# Reading a Nanobody Interface on an Iron-Sulfur Protein, Mutation by Mutation

## The target and its site

The target was a 2Fe-2S iron-sulfur cluster binding domain-containing protein from a Bdellovibrionales bacterium; proteins of this family hold their cluster with cysteines. The sequence may be one domain of a larger protein.

Target: MRDKVWVGEATGEKQDCETLTAVINGEKTSIPYDGKSSVLEAFISKGVDAPYSCQSGSCMACLGKVTQGKVYMDELYILSEDNVKAGECLTCQSFPAAKEVVINYDEV

The site joined several pieces of the target. Loops supplied P51, S53, the S58–C62 stretch, I78–S80 and the Y105–V108 tail. A helix supplied D82, N83 and A86, and strands supplied L63, K65 and E88. The surface was therefore mixed: greasy around M60, L63, I78 and L79, and acidic at D82, E88, D106 and E107, with K65 a positive charge among them.

The binder was a nanobody, a single antibody domain that usually grips through three loops, CDR1, CDR2 and CDR3.

Starting binder: QVQLQESGGGLVQAGGSLRLSCAASGNTSSINLYGWYRQAPGKEREFVAAILRRGTTYYADSVKGRFTISRDNAKNTVYLQMNSLKPEDTAVYYCASLHQMYWGQGTQVTVSS

Folding the sequences together gives this model.
């Protein structure tokens, strides 16, 4: 059994996500979360212009920093544990796991 | 808008080295993440390396230990030092601003056996 890779706040219980927020070029855009999409898919589905390329975890184009809440990924992909400790995730492979999750693309 | 221009490509024998440069101009203050991709004939473009403004670097497994990405923020320039080159490194190398997906025109690297 593979352990998940957790990114973000270490405290608090895992919770179903209600609100997912992107910070892109200084602007915050909040969307309701559908309960099943990756972070990237959720943003795209609501018209948020979130960056991506490969969508497979093999590049860095979707990189974001979790600044509120937490997410999980099935594995590290191209990231190191130091990236994860710094709050960085590949949003195309990440799933939100707190009531409110904020992804900041400007702080990476 | 941002413009990216690569240079430094060429022909080199296996085991050799090349240093690629990518000069960025325009509204570069908003770019936190630069990278290099490459595309060999008949293949899809693949990720090579990336660097954050704060200096953190990332590499594809196929180039770890051989390639080094760096940047000079004062010159708005990103570099790719390629050592121990192999024929399979032959490709057009593209510089990119990864969040905005701006691309340069590419520079050819050819590694002969």
């Amino acid at each position: 059994m593979r352990d998940k890779v957790w990114v973000g706040e270490a405290t608090g219980e895992k919770q179903d996500c209600e609100t997912l927020t992107a910070v892109i070029n200084g602007e915050k855009t909040s969307i309701p979360y559908d309960g099943k999409s990756s972070v990237l898919e959720a943003f795209i589905s609501k018209g948020v212009d979130a960056p991506y390329s490969c969508q497979s975890g093999s590049c860095m184009a979707c990189l974001g920093k979790v600044t509120q809440g937490k997410v999980y990924m099935d594995e590290l992909y191209i990231l190191s544990e130091d990236n994860v400790k710094a709050g960085e995730c590949l949003t195309c492979q990440s799933f939100p796991a707190a009531k409110e999750v904020v992804i900041n693309y400007d702080e990476v | 808008q941002v413009q990216l221009q690569e240079s430094g490509g060429g022909l080199v024998q296996a085991g050799g080295s090349l240093r690629l440069s990518c000069a960025a101009s325009g509204n570069t203050s908003s770019i936190n993440l630069y990278g290099w991709y490459r595309q060999a004939p008949g293949k899809e473009r693949e990720f090579v390396a990336a660097i954050l403004r704060r200096g953190t670097t990332y590499y594809a497994d196929s180039v770890k230990g051989r390639f080094t990405i760096s940047r000079d923020n004062a010159k708005n320039t990103v570099y790719l030092q390629m050592n121990s080159l192999k024929p399979e490194d032959t490709a057009v190398y593209y510089c990119a601003s990864l969040h905005q997906m701006y691309w340069g025109q590419g520079t050819q690297v050819t590694v002969s056996s």

Both chains are numbered sequentially along the sequences shown, not by an antibody scheme. Structures and changes in binding alike were computed by a model that scores predicted interfaces, not measured. Whether any of these designs really binds is unknown. The start's pose was too uncertain to read contacts from. Each mutant below was built on the best design so far, "the incumbent".

## The V108 edge and the tip of CDR3

Introduced into the binder, L52→T gave a predicted affinity that was improved. Position 52 is in CDR2. What L52 had touched could not be read, but T52 rested against the target's V108. Threonine is smaller and more polar than leucine, which may have suited this edge, though without an earlier pose the reason stays open. T52 was carried forward.

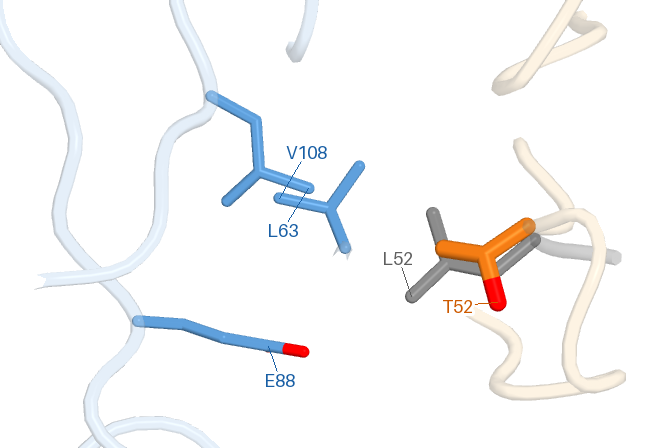
Close-up of L52→T in CDR2, with the old side chain gray, the new one orange and target residues L63, E88 and V108 blue. Dashes in these pictures mark polar contacts in a single prediction; the text follows the consensus of the predictions, so the two can differ.

Once H99→R was introduced, the predicted interaction between binder and target weakened. In the incumbent, H99 in CDR3 lay against the target's P51 and Y105, and its side chain hydrogen-bonded to the backbone of L63. The mutant had no trustworthy pose, so the fate of those contacts is unknown. Arginine is longer and more firmly charged, and may have fitted poorly here. H99 stayed.

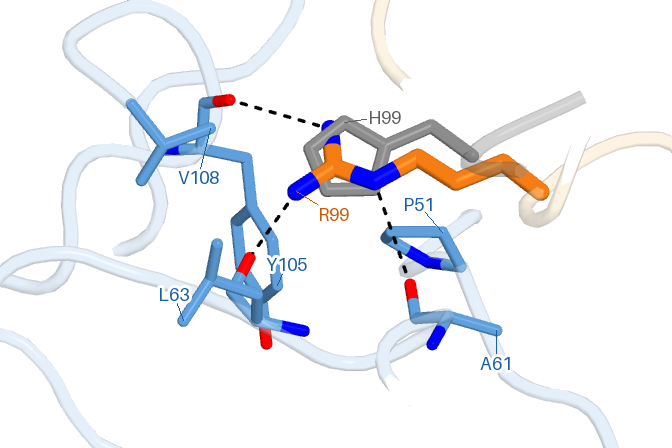
Close-up of H99→R in CDR3, with target residues P51, A61, L63, Y105 and V108.

Put simply, L98→Y made this binder stick to the target less tightly, by the model's estimate. L98, next door in CDR3, had rested on the target's M60, a greasy pairing. Tyrosine is bulkier and carries a polar hydroxyl, either of which may have disturbed that fit. The mutant's pose was too unsure to show which, and L98 was kept.

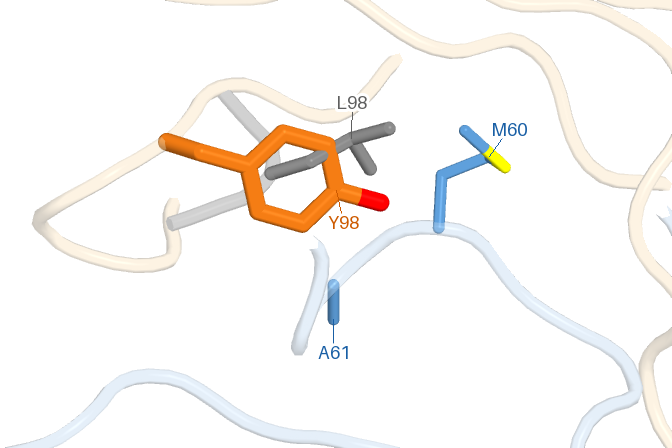
Close-up of L98→Y in CDR3, with target residues M60 and A61.

Introduced into the binder, H99→I gave a predicted affinity that was compromised. The incumbent's H99 still touched P51 and Y105 and bonded to the L63 backbone. Isoleucine's side chain cannot hydrogen-bond, which probably cost something. That cannot be the whole story, since polar arginine had also lost here, and no dependable pose was available to settle it. H99 remained.

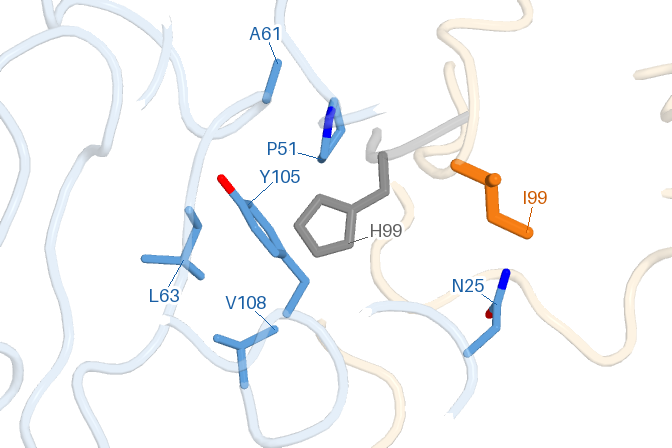
Close-up of H99→I in CDR3, with target residues N25, P51, A61, L63, Y105 and V108.

## The M60 patch, seen from all three loops

Once N32→D + L33→F + Y58→N + L98→D were introduced together, the predicted interaction weakened. In CDR1, N32 had only grazed the target's Y105, D106 and V108, while L33 sat against M60 and L63. In CDR2, Y58 covered M60, L63, L79 and N83 and hydrogen-bonded to E88. L98 touched M60. The mutant's pose could not be trusted. New negative charges near acidic D106 and greasy M60 are plausible culprits, but the set cannot be untangled. The incumbent stood.

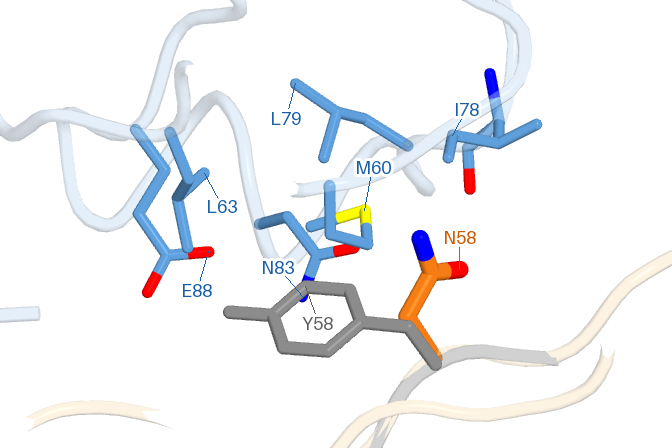
Close-up of Y58→N, laid onto the earlier design's pose, with target residues M60, L63, I78, L79, N83 and E88.

Put simply, T52→R + R53→L + Y58→H + L98→M made this binder stick to the target far less tightly, as predicted. T52 had touched V108, Y58 had spanned the M60 patch and reached E88, and L98 had met M60; R53 had no steady partner. None of the replacements could be placed with confidence. Histidine offers less aromatic surface than tyrosine, a possible cost, but the mutations came as a group and no single one can be blamed. None was kept.

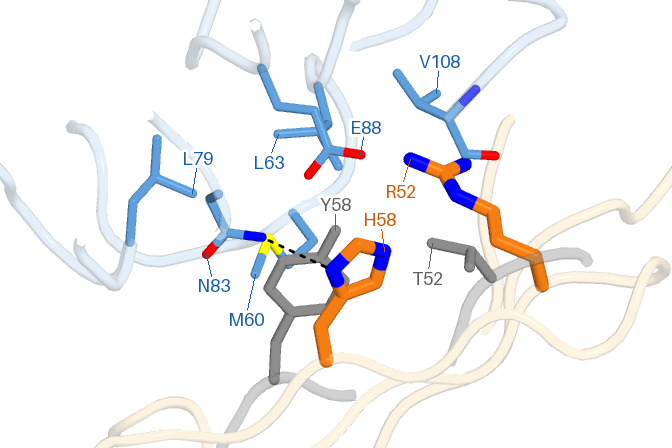
Close-up of Y58→H and T52→R in CDR2, with target residues M60, L63, L79, N83, E88 and V108.

## The charged corner and the small residues

Introduced into the binder, R54→G gave a predicted affinity that was essentially conserved. R54, in CDR2, sat near the target's K65, so two positive charges faced each other. Glycine has no side chain and made no lasting contact. Removing a mild repulsion may have offset whatever else arginine offered. With no clear gain, R54 was retained.

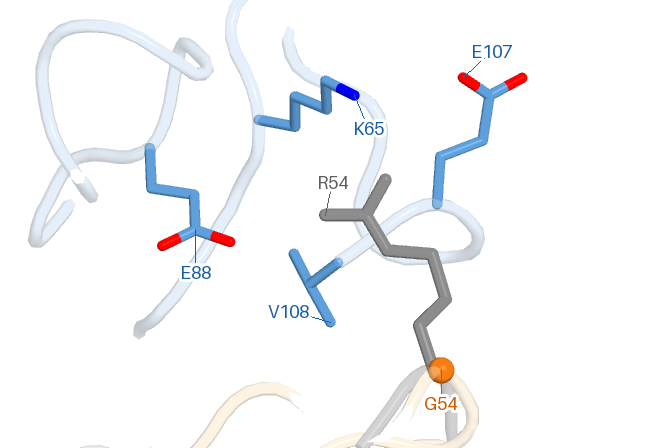
Close-up of R54→G in CDR2, with target residues K65, E88, E107 and V108.

Once A50→S + R54→G + Y58→W + L98→F were introduced, the predicted interaction weakened greatly. A50, Y58 and L98 had all rested on M60, with Y58 reaching further to L63, L79, N83 and E88, while R54 lay near K65. The new pose was unreliable. Tryptophan and phenylalanine are both larger than what they replaced and may have crowded the patch. R54→G had been neutral alone, so the damage probably came from the others, singly or jointly. The incumbent was unchanged.

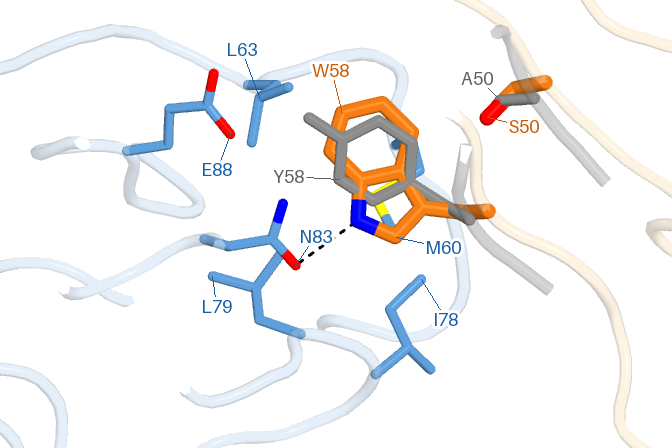
Close-up of Y58→W and A50→S in CDR2, with target residues M60, L63, I78, L79, N83 and E88.

Put simply, A50→S made this binder stick to the target far less tightly, according to the prediction. This was one of the mutations from the previous mutant, now on its own. A50, at the start of CDR2, had touched M60. Serine is nearly as small but polar, and a hydroxyl facing a greasy methionine is a likely cost. The pose was again too uncertain to confirm it. A50 stayed.

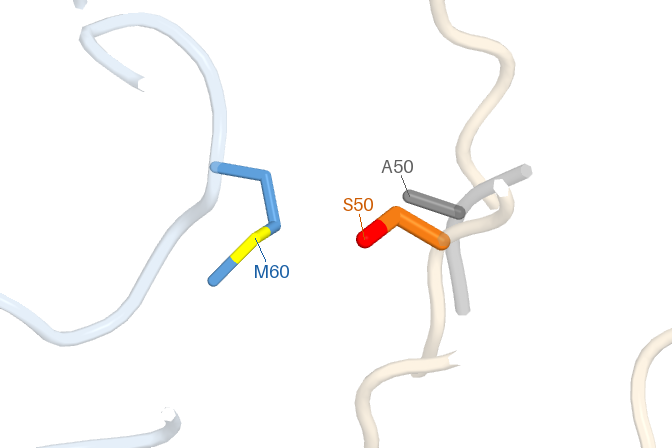
Close-up of A50→S in CDR2, with target residue M60.

Introduced into the binder, S30→G gave a predicted affinity that was about the same. S30, in CDR1, had only brushed the target's N25, and G30 made no steady contact. Little was there to lose, which probably explains the indifference. S30 was kept.

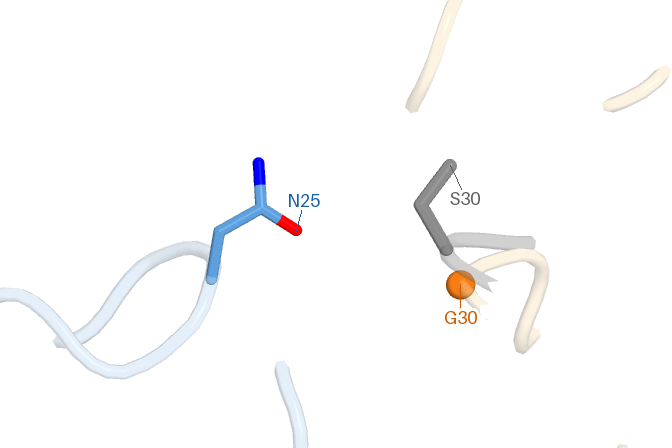
Close-up of S30→G in CDR1, with target residue N25.

## Position 58 and its neighbors

Once Y58→N was introduced, the predicted interaction strengthened greatly. Y58 had spread over M60, L63, L79 and N83 and bonded to E88. N58 gave up much of that surface but still touched M60, and its side chain hydrogen-bonded to the backbone of I78 and to N83. Elsewhere, the binder's N32 now rested on V108. A compact polar side chain may serve this spot better than a broad aromatic one. The same mutation had appeared in a losing group, so its companions there probably did the harm. N58 was carried forward.

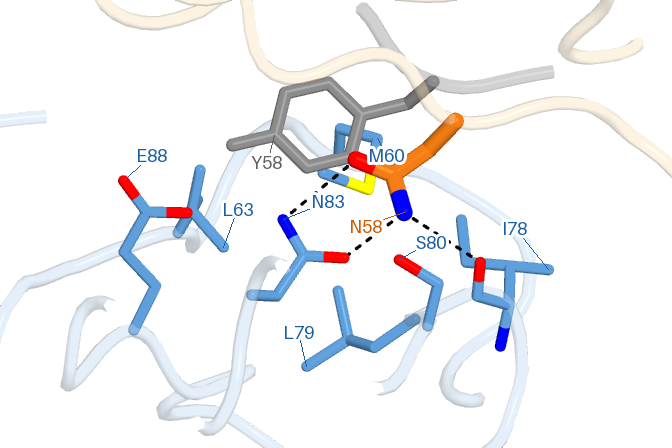
Close-up of Y58→N in CDR2, with target residues M60, L63, I78, L79, S80, N83 and E88.

Put simply, L33→V + A50→L + T52→S + R54→K made this binder stick to the target far less tightly, in the model's view. In the new incumbent, L33 met M60 and L63, A50 met M60, and T52 met V108. R54 still sat near K65 but also formed a salt bridge, a pairing of opposite charges, with E88, and hydrogen-bonded to the backbone of E107. No replacement could be placed reliably. Leucine at 50 is much larger than alanine and may have clashed, though the group hides each share. All four mutations were dropped.

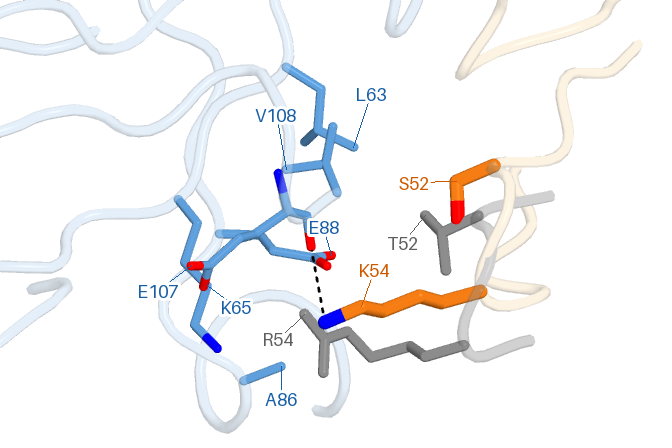
Close-up of R54→K and T52→S in CDR2, with target residues L63, K65, A86, E88, E107 and V108.

Introduced into the binder, R53→K + R54→G + T56→N + N58→Y gave a predicted affinity that was badly compromised. This time the pose was readable. Y58 regained its broad contact with M60, L63, L79, N83 and E88, and its bond to E88. N56 exchanged T56's contact with D82 and N83 for a hydrogen bond to E88. But G54 lost the salt bridge and only grazed V108, K53 lost R53's backbone-to-backbone hydrogen bond with V108, and N32 let go of V108 and the D106 backbone. Losing the charge pairing is a likely part of the cost; more contact at 58 did not make up for it. The incumbent held.

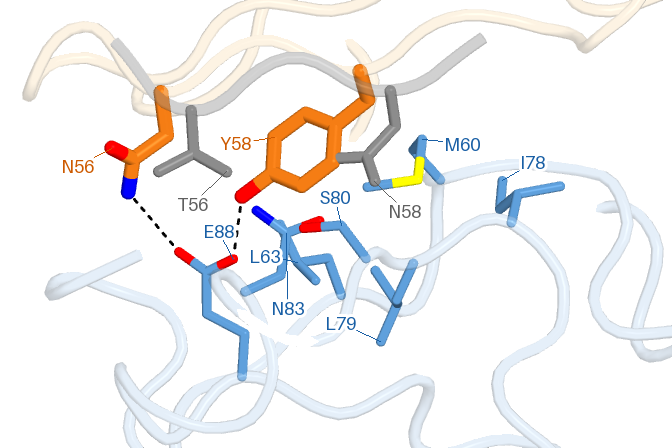
Close-up of N58→Y and T56→N in CDR2, with target residues M60, L63, I78, L79, S80, N83 and E88.

Once L33→H + R53→Q + N58→Y + L98→I were introduced, the predicted interaction weakened severely. The mutations put at risk the greasy contacts of L33 and L98 with M60, R53's backbone bond with V108, and N58's bonds to I78 and N83. The resulting pose was not dependable. Polar histidine in place of leucine beside M60 and L63 may have hurt, but the shares cannot be separated. Nothing was carried forward.

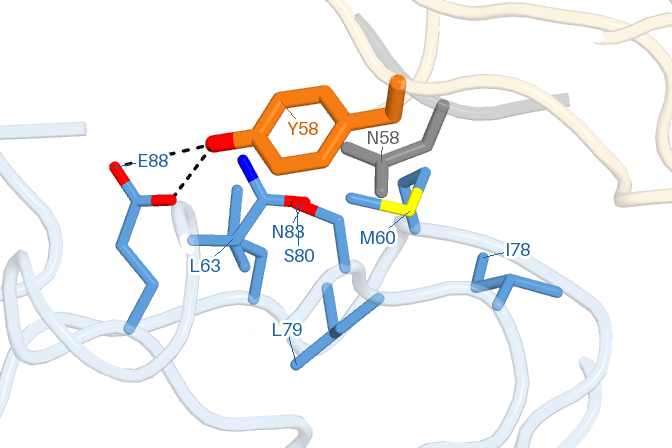
Close-up of N58→Y in CDR2, with target residues M60, L63, I78, L79, S80, N83 and E88.

## The D82 side of CDR2

Put simply, T56→I made this binder stick to the target more tightly, the model predicted. T56 had touched D82 and N83; I56 was seen against D82 only. Isoleucine is greasier and larger, which may help bury this edge, yet the contacts themselves do not explain the gain. I56 joined the incumbent.

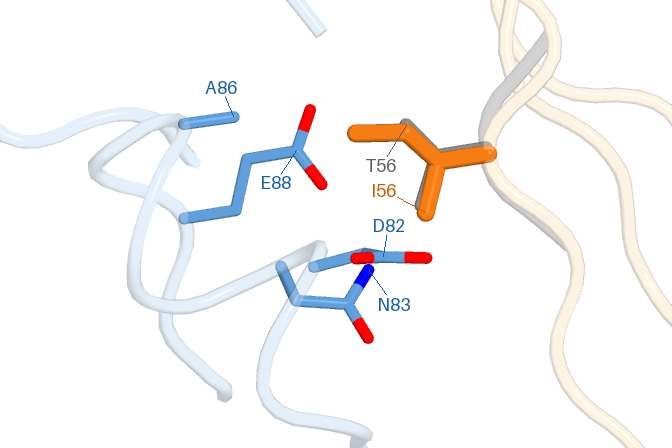
Close-up of T56→I in CDR2, with target residues D82, N83, A86 and E88.

Introduced into the binder, T52→S + R53→K + I56→T + N58→L gave a predicted affinity that was greatly compromised. L58 rested on M60 and L79 but lost N58's hydrogen bonds to I78 and N83. T56 merely skimmed N83 and E88, S52 loosened its hold on V108, and N32 lost its bond to the D106 backbone. K53 did gain a backbone-to-backbone hydrogen bond with V108. Leucine cannot replace asparagine's polar bonds, a probable cost, though the group leaves its share unproven. The incumbent was kept.

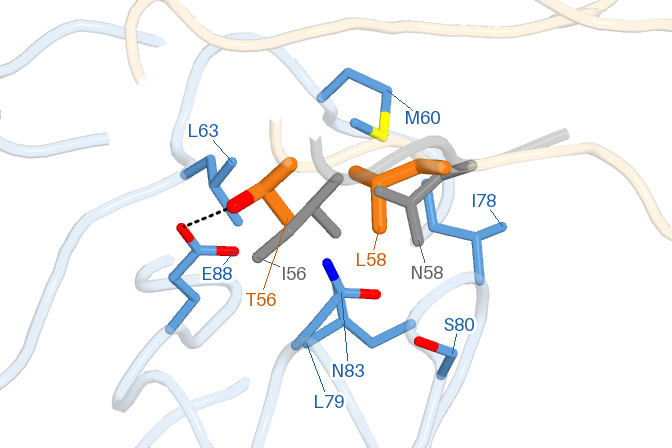
Close-up of N58→L and I56→T in CDR2, with target residues M60, L63, I78, L79, S80, N83 and E88.

## Across the face, from CDR1 to CDR3

Once L33→G + T52→S + R53→K + H99→R were introduced, the predicted interaction strengthened. G33 gave up L33's contact with M60 and L63, S52 left V108, and K53 only skimmed V108, as R53 had. F47 also left C59, and A50 left M60. In CDR3, R99 kept P51, and its side chain hydrogen-bonded to the backbone of A61, L63 and Y105. Q100 gained a hydrogen bond to S53 and contact with A61. Arginine's long polar side chain plausibly helped, but it had lost when tried alone in an earlier incumbent, so its setting seems to matter. All four mutations were carried forward, with no way to divide the credit.

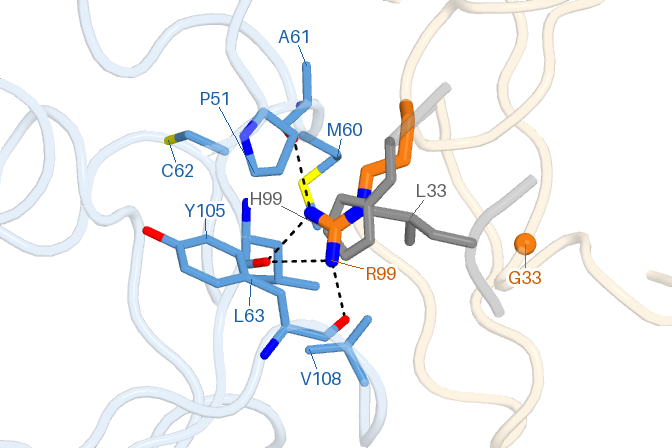
Close-up of H99→R in CDR3 and L33→G in CDR1, with target residues P51, M60, A61, C62, L63, Y105 and V108.

Put simply, N58→M made this binder stick to the target far less tightly, by prediction. M58 lay against M60, L79 and N83, and A50 regained M60, but the hydrogen bonds to the I78 backbone and N83 vanished and Q100 left A61. Methionine is greasy and cannot take over those bonds, the likeliest reason for the drop. N58 stayed.

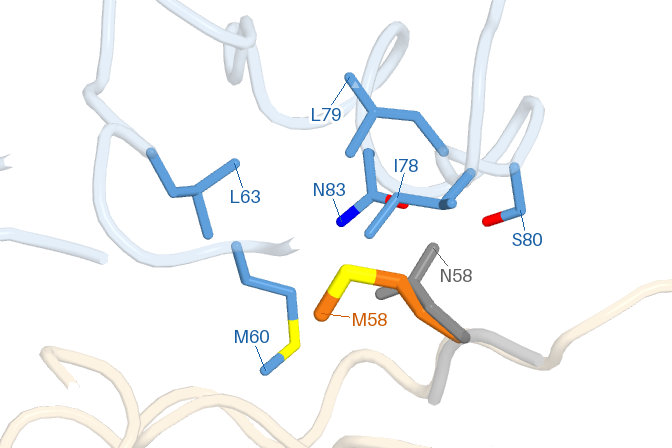
Close-up of N58→M in CDR2, with target residues M60, L63, I78, L79, S80 and N83.

Introduced into the binder, N32→F + R54→L + N58→L + R99→Y gave a predicted affinity that was severely compromised. At stake were N32's contact with V108, R54's salt bridge with E88, N58's bonds to I78 and N83, and R99's bonds to the A61, L63 and Y105 backbone. The mutant's pose was too uncertain to follow them. Leucine at 54 cannot pair with E88, a probable loss among several. The incumbent was unchanged.

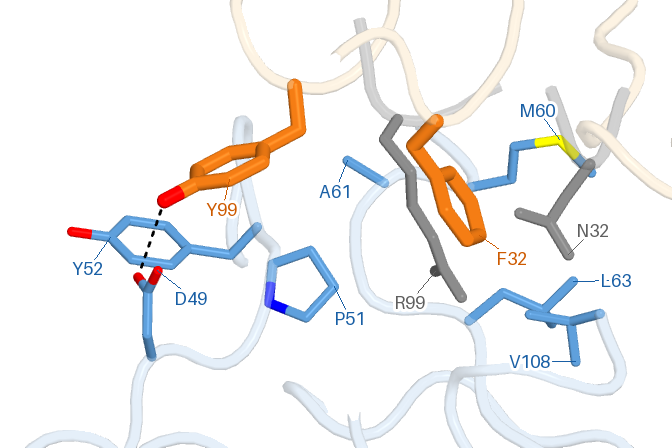
Close-up of R99→Y in CDR3 and N32→F in CDR1, with target residues D49, P51, Y52, M60, A61, L63 and V108.

The best design overall was thus the mutant that brought in G33, S52, K53 and R99, on top of I56 and N58. Its predicted binding was far stronger than the start's, and its modelled pose was confident.

Final binder: QVQLQESGGGLVQAGGSLRLSCAASGNTSSINGYGWYRQAPGKEREFVAAISKRGITNYADSVKGRFTISRDNAKNTVYLQMNSLKPEDTAVYYCASLRQMYWGQGTQVTVSS

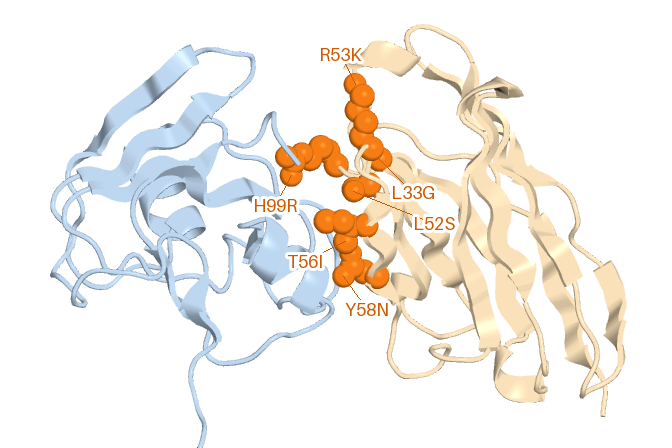
The whole final complex, with the target pale blue, the binder pale orange, and the side chains that differ from the start shown as orange spheres.

## What this target wants from a binder

The clearest lesson is at position 58. The predictions favor asparagine, which touches M60 while bonding to the I78 backbone and N83. Tyrosine and methionine each lost to it in a single-mutation comparison, and leucine fared badly in groups. Covering more greasy surface there was no substitute.

Around M60, they favor a small, nonpolar alanine at 50, since serine alone was costly, and leucine at 98, where tyrosine alone lost and every other replacement sat in a losing group. At 56, isoleucine beat threonine directly, for reasons the contacts leave unclear.

At 99, arginine is favored only in the final setting, where it bonds to the backbone of A61, L63 and Y105; alone in an earlier binder it lost. At 54, arginine can pair with E88. Glycine was neutral there early on, and later losses came in groups, so keeping the positive charge is sensible but unproven. N32, resting on V108, was replaced only in losing groups.

Positions 33, 52 and 53 are less settled. Glycine, serine and lysine there belong to the best design, but serine and lysine also appeared in losing groups. Position 30 seems free to vary.

Overall, the predictions favor compact polar side chains that satisfy the target's backbone, modest greasy contact at M60, and a positive charge facing E88. They advise against bulk at 58, polarity at 50, and judging a mutation by contact area alone.